# A nanobody against the helix and strand surface of a nucleotidyltransferase

A leucine on a strand near the C-terminus sat at the centre of this site, on a nucleotidyltransferase from Bacillota. A nanobody of 125 residues met that strand and a neighbouring helix. All structures and binding effects here were model predictions, and experiments might show something different.

Target sequence: MDNREISERINRFVESVIPEYNPEKIVLYGSYAKGTNNENSDIDIAIIVDEVKGSFLEKEARLYKIRRNIDSNIEPILIEKNSDRSGFLNHILSYGQILFSR

Starting nanobody: QVQLVESGGGSVQAGGSLRLSCAASGTISSINSMGWFRQAPGKEREGVAALLIEFNIKYYADSVKGRFTVSLDNAKNTVYLQMNSLKPEDTALYYCAANLDPRSFSLRPEDYDYWGQGTQVTVSA

The predicted pose of the binder on its target:
């Protein structure tokens, strides 16, 4: 799959997520953001929201349902911006490619 | 070192259309995103539309959604703003801008590194 097809699939995923999650940011991170990706690499995408109402696990699982018709290599993760106790969010924002920012 | 040159501005009646062009030159391979901004007399410069080049992701101000379309012609290194259903409220000096930092993609003027000189759009009632 060439880079144009991958970029197009990322675009489709981002456009599908925005109206459902109203995210503050969507960030591409990992090997695709660093330029170290190969044909077997996951497409790591973080969806950053203010807060998740209801079940976090169900909302995160919903992201996998959305990617199902787009690209199974997309690895989504849902992050509440105020719950970043490990520093993971700050880390991916230090180098990640912003795909959407409200 | 990026140079941006806007063109396509002019006068039209309400309901009309215009297409603005922004030709980019210099170290254009370093551009992460391009934006269109506008400034009416007595108002602050505001974001209109932005395009994340690699992913073709487009972001529009609410006031222009459904009426304006941003697009890119890679062969000409030119970004377009197609403006349809124009209103007198769209009257402004329109600017093209480029952002080199992949850690931002927004409609905020302060996130953009390079600016064109602007092209005037006037929409009469």
């Amino acid at each position: 799959m060439d880079n144009r097809e991958i970029s197009e699939r990322i675009n489709r995923f981002v456009e599908s997520v925005i109206p459902e999650y109203n995210p503050e940011k969507i960030v591409l991170y990992g090997s695709y953001a660093k330029g170290t990706n190969n044909e077997n690499s996951d497409i790591d995408i973080a969806i950053i929201v203010d807060e998740v109402k209801g079940s976090f696990l169900e909302k995160e699982a919903r992201l996998y349902k959305i990617r199902r018709n787009i690209d199974s290599n997309i690895e989504p993760i849902l992050i509440e911006k105020n719950s970043d106790r490990s520093g993971f969010l700050n880390h991916i924002l230090s180098y990640g490619q912003i795909l959407f920012s409200r | 070192q990026v140079q941006l040159v806007e063109s396509g501005g002019g006068s039209v009646q309400a309901g009309g259309s215009l297409r603005l062009s922004c030709a980019a030159s210099g170290t254009i391979s370093s551009i992460n995103s391009m934006g269109w901004f506008r400034q009416a007399p007595g108002k602050e410069r505001e974001g209109v539309a932005a395009l994340l080049i690699e992913f073709n992701i487009k972001y529009y101000a609410d006031s222009v959604k459904g009426r304006f379309t941003v697009s890119l012609d890679n062969a000409k290194n030119t970004v377009y703003l197609q403006m349809n259903s124009l209103k007198p409220e769209d009257t402004a000096l329109y600017y093209c801008a480029a952002n080199l930092d992949p850690r931002s993609f927004s409609l905020r003027p302060e996130d953009y590194d390079y600016w064109g000189q602007g092209t005037q759009v006037t929409v009469s009632a």

Residues were numbered sequentially along each chain, without an antibody scheme. The central leucine was target L99, against which lay binder L52, F55 and I57 of CDR2 and F105 of CDR3. Each variant made one substitution in the incumbent, the best design up to that point.

## Where CDR2 and CDR3 met the target

The first variant carried N56→Q. Relative to the starting design, its predicted affinity was greatly lowered. Binder N56 had formed a backbone hydrogen bond with target N11, whereas the variant could not be placed reliably. Glutamine keeps the same backbone atoms, so that bond alone did not explain the result.

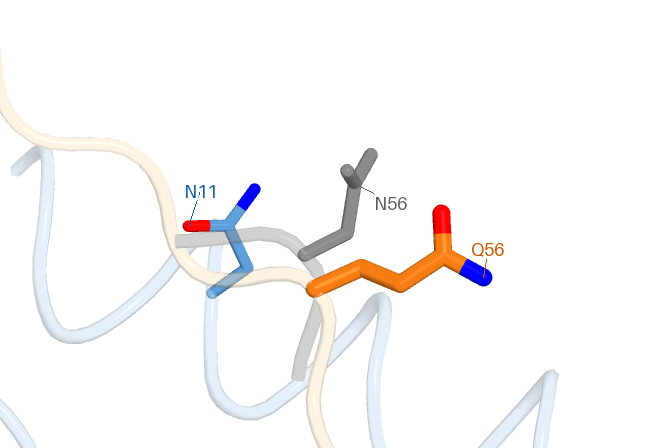
N56→Q beside target N11, with the old side chain in gray, the new one in orange and the target in blue. Only one of the repeated predictions is pictured each time, with dashes for its possible hydrogen bonds; the description keeps to bonds found in a majority of the models.

According to the prediction, the F105→L variant bound far worse than the incumbent. Binder F105 had rested against target I98 and L99, and with leucine no dependable arrangement emerged. Since leucine is also hydrophobic, the ring's size or flat shape probably mattered.

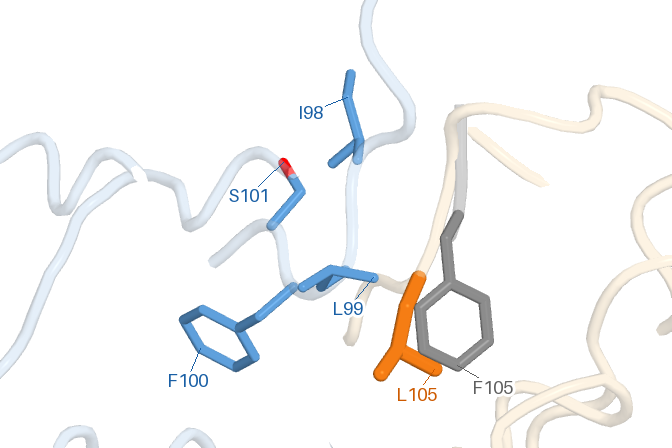
F105→L with target I98, L99, F100 and S101.

In the model, the R103→F variant seemed to bind much less strongly than the incumbent. Binder R103, in CDR3, had lain against target Y95, but the variant's position was uncertain. Arginine can offer a tyrosine a flexible chain and a positive charge, which phenylalanine perhaps could not replace.

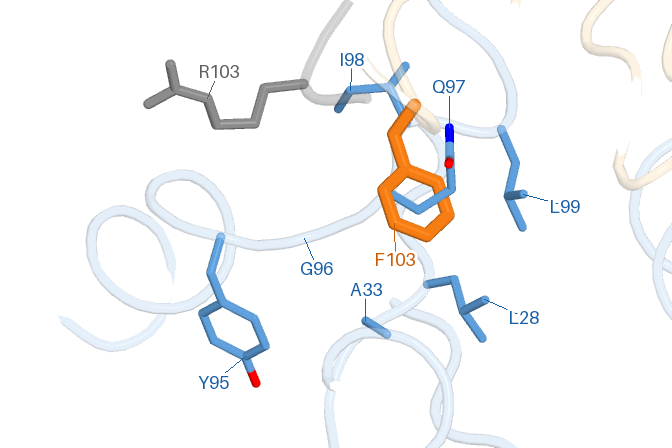
R103→F overlaid on the earlier pose, near target Y95, G96 and Q97.

The computed affinity of the I57→V variant came out far behind the incumbent's. Binder I57 had touched target N11 and V14 on the helix and L99 on the strand. With valine, the model settled on no clear complex; one carbon fewer may have left the side chain too short to bridge them.

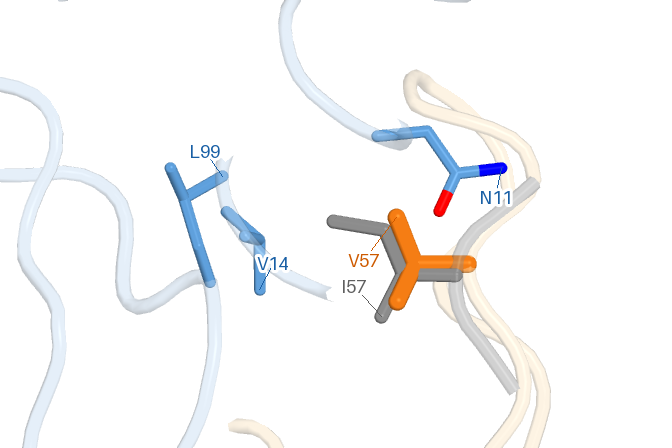
I57→V overlaid on the earlier pose, with target N11, V14 and L99.

## CDR3 along the strand

Given P102→R, the nanobody was expected to bind better. Binder P102 had hydrogen-bonded through its backbone to target Q97 and to the backbone of I98. Arginine kept both bonds, leaned against Q97, and added hydrogen bonds to Q97 and the backbone of target A33. Its long reach and donor groups plausibly accounted for the gain. This variant became the incumbent.

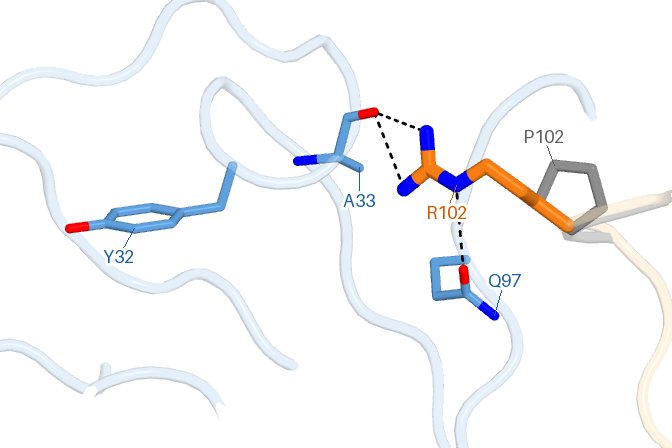
P102→R with target Y32, A33 and Q97.

Predicted engagement of the target intensified with S104→R. This CDR3 position only grazed target I98 before and after, so the contacts left the gain unexplained. The substitution was carried forward alongside P102→R in the new incumbent.

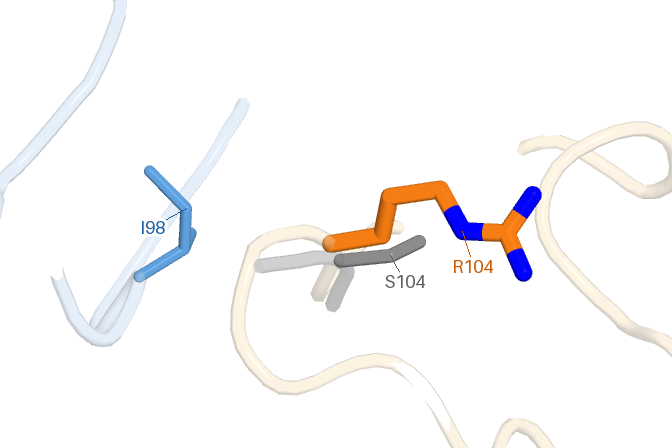
S104→R beside target I98.

Next came R108→W, which sharply lowered modelled affinity relative to the incumbent. Binder R108 had sat near the like charge of target K25, while hydrogen-bonding to target S101 and the backbone of target R102. Tryptophan gave no trustworthy placement, suggesting that those bonds outweighed any repulsion.

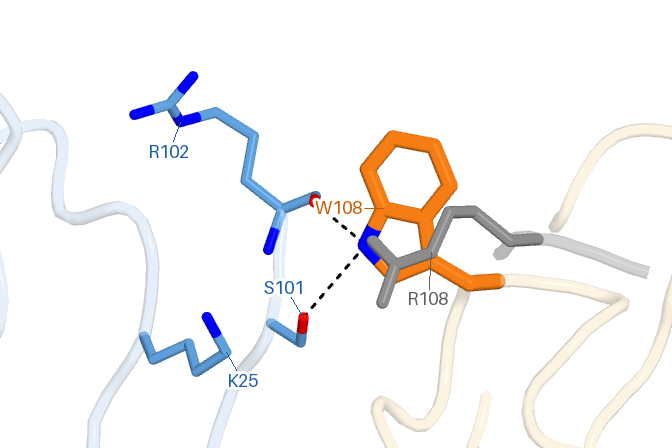
R108→W with target K25, S101 and R102.

## Around the target's C-terminal residues

The prediction had the L52→A variant binding far worse than the incumbent. Binder L52 had pressed on target L99, while alanine merely brushed Q97. Elsewhere, binder N32 lost its hydrogen bond to Q97, and F55 its packing against target S7 and I10. New backbone hydrogen bonds (binder F55 to target S7, binder K58 to target N11) and packing of binder I57 on I10 did not compensate. Leucine's bulk apparently helped seat the surrounding loops.

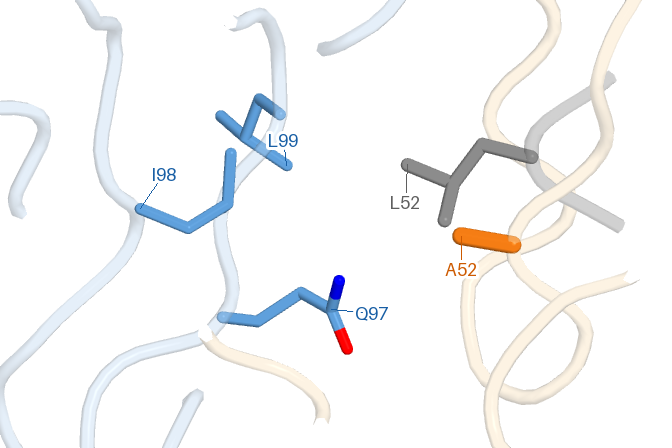
L52→A with target Q97, I98 and L99.

The S106→P variant appeared, by computation, to bind much less strongly than the incumbent. Binder S106, in CDR3, had scarcely reached target S101, yet proline left the binding mode unresolved. Proline restricts the backbone and removes its amide hydrogen, which may have distorted the loop.

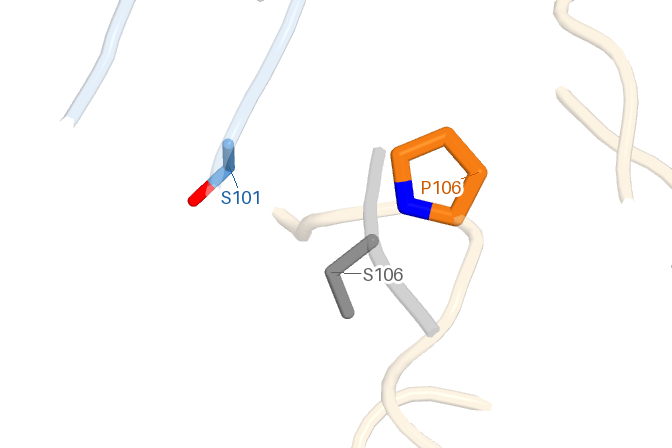
S106→P overlaid on the earlier pose, beside target S101.

Set against the incumbent, the predicted affinity of the R104→N variant came out behind. Asparagine made the same marginal contact with target I98 as arginine had. Charge or length might have contributed, but the contacts offered no explanation.

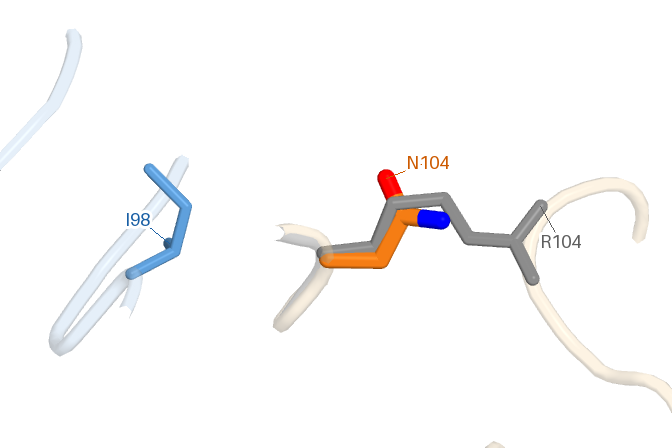
R104→N beside target I98.

With Y59→R, the nanobody was expected to bind far worse. In the incumbent, Y59 of CDR2 had lain against target F100 and R102. Arginine retained only F100, and binder R103 also came away from target Y95. A positive charge was probably a poor replacement for a ring next to the target's own arginine.

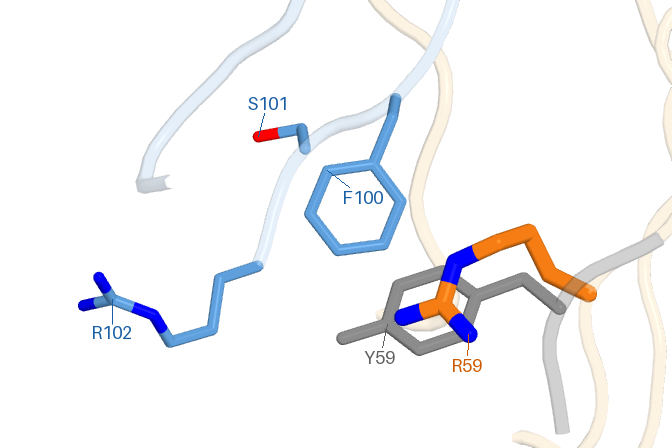
Y59→R with target F100, S101 and R102.

Modelled engagement waned greatly with S106→G. The faint contact with target S101 remained, but hydrogen bonds involving backbone atoms vanished between binder F55 and target N11, binder F105 and target S101, and binder R108 and target R102. Together with the proline result, this suggested that serine supported a loop shape that neither extra freedom nor extra constraint preserved.

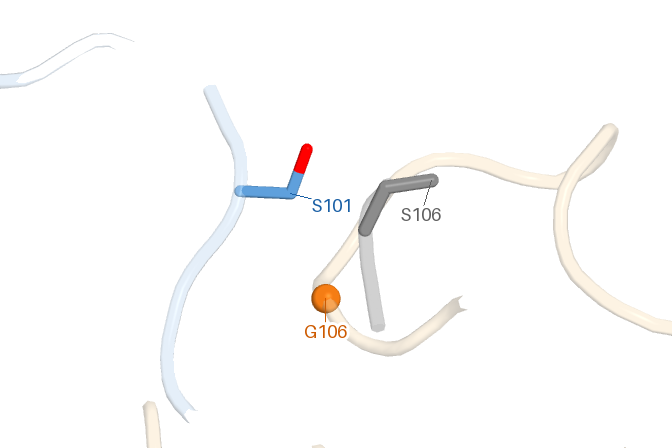
S106→G beside target S101.

Another variant carried R104→Y, and its predicted affinity fell far below the incumbent's. Binder R104 had only skimmed target I98, yet tyrosine yielded no convincing complex. Arginine thus outperformed serine, asparagine and tyrosine, for reasons that direct contacts did not reveal.

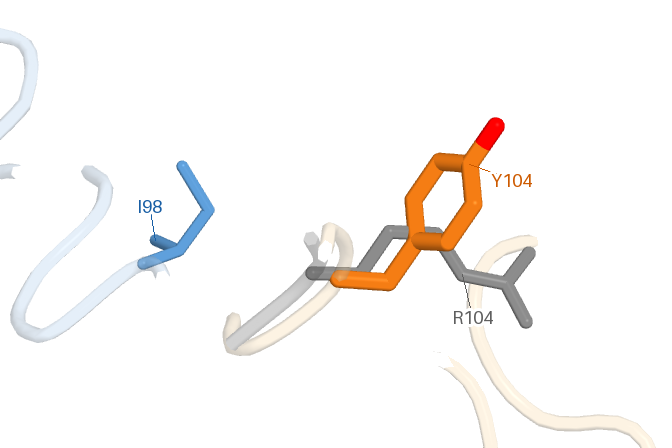
R104→Y beside target I98.

## Target Q97 and the adjoining helix

According to the model, the R102→S variant bound far worse than the incumbent. Serine at binder position 102 preserved the backbone bonds to target Q97 and I98 and the packing on Q97, but lost the hydrogen bond to target A33. This supported the inference that arginine's reach to A33 was valuable.

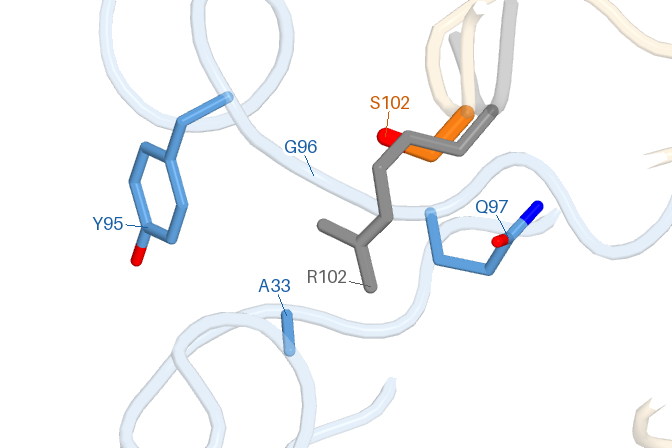
Binder R102→S with target A33, Y95, G96 and Q97.

The F55→Q variant seemed, in the prediction, to bind far less strongly than the incumbent. Binder F55 had nestled among target S7, I10, L28, Q97 and L99, with a backbone hydrogen bond to N11. The variant could not be positioned with confidence, and a polar amide presumably suited this largely hydrophobic patch poorly.

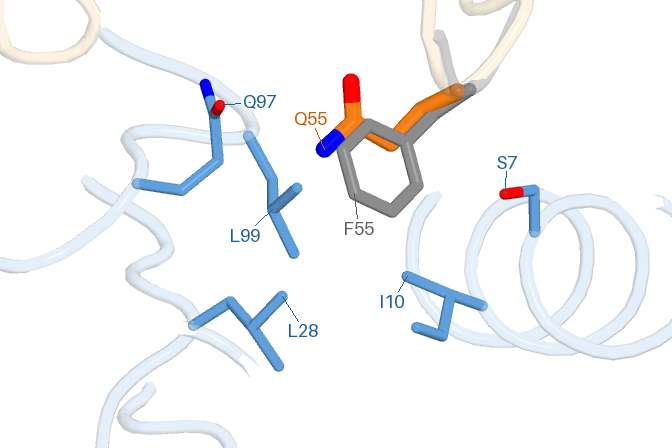
F55→Q overlaid on the earlier pose, with target S7, I10, L28, Q97 and L99.

The computed affinity of the N32→S variant trailed the incumbent's by a wide margin. Binder N32, in CDR1, had hydrogen-bonded to target Q97, which serine hardly touched. Although polar, serine was probably too short to make the bond.

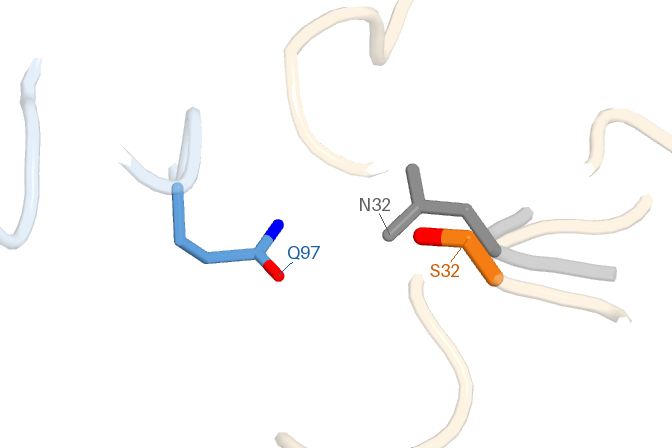
N32→S beside target Q97.

Given R102→M, the nanobody was predicted to bind much worse. Binder R102 had linked target A33, Q97 and I98, whereas methionine produced no reliable docking geometry. Methionine is long but lacks side-chain hydrogen-bond donors, so length alone appeared insufficient.

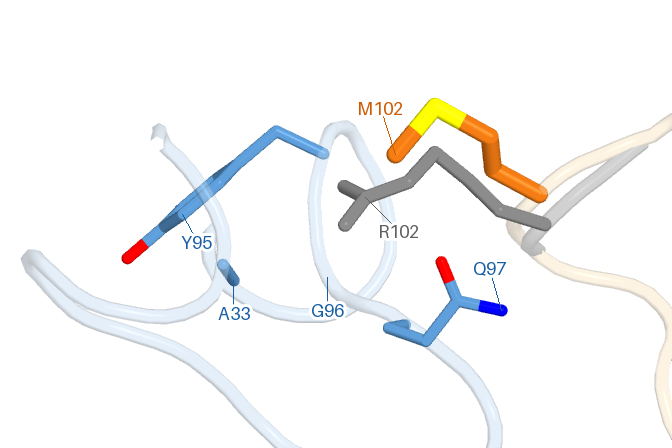
Binder R102→M with target A33, Y95, G96 and Q97.

Predicted engagement dropped steeply with F55→G. The substitution removed the binder ring that had lain between the target's helix and strands, and the variant's orientation became uncertain. As with glutamine, the likely cause was the loss of a large hydrophobic surface.

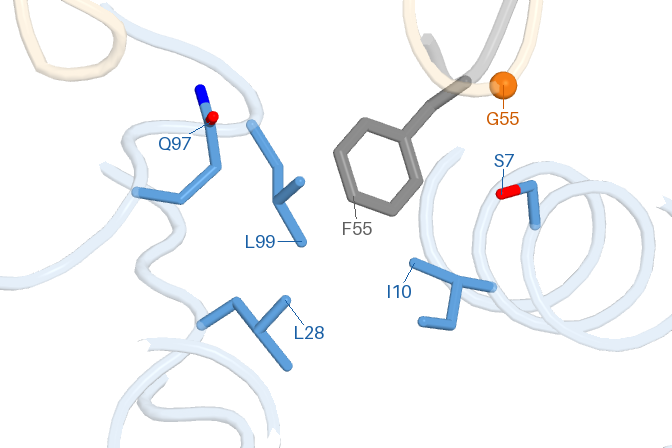
F55→G overlaid on the earlier pose, with target S7, I10, L28, Q97 and L99.

## The whole interface

The best design overall carried P102→R and S104→R. It was predicted to bind far better than the starting nanobody, and its interface was modelled with confidence.

Final nanobody: QVQLVESGGGSVQAGGSLRLSCAASGTISSINSMGWFRQAPGKEREGVAALLIEFNIKYYADSVKGRFTVSLDNAKNTVYLQMNSLKPEDTALYYCAANLDRRRFSLRPEDYDYWGQGTQVTVSA

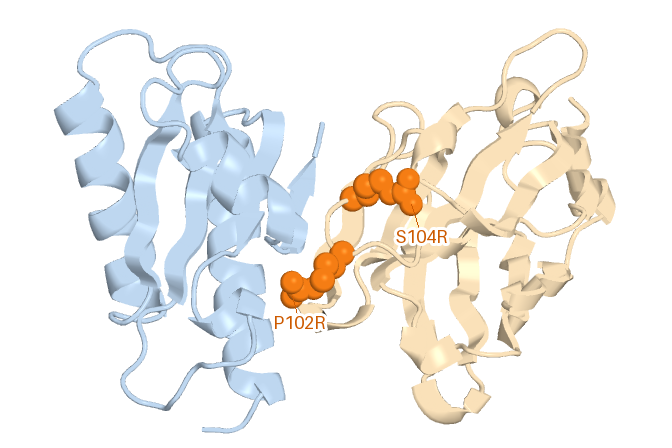
The final complex, with the target in pale blue, the binder in pale orange and the substituted side chains as orange spheres.

The predictions favored a hydrophobic core around target L99, built from binder L52, F55, I57 and F105, with aromatic Y59 against target F100. Around it, they favored polar side chains long enough to reach their partners: binder N32 for target Q97, arginine at binder 102 for the backbone of target A33, and arginine at 108 for the target's last two residues. They also preferred arginine at binder 103 against target Y95 and, for less evident reasons, asparagine at 56, arginine at 104 and serine at 106.

The substitutions to avoid, by the same predictions, were smaller or polar residues in the core, aromatic replacements for the CDR3 arginines, serine or methionine at binder 102, arginine at 59, and proline or glycine at 106.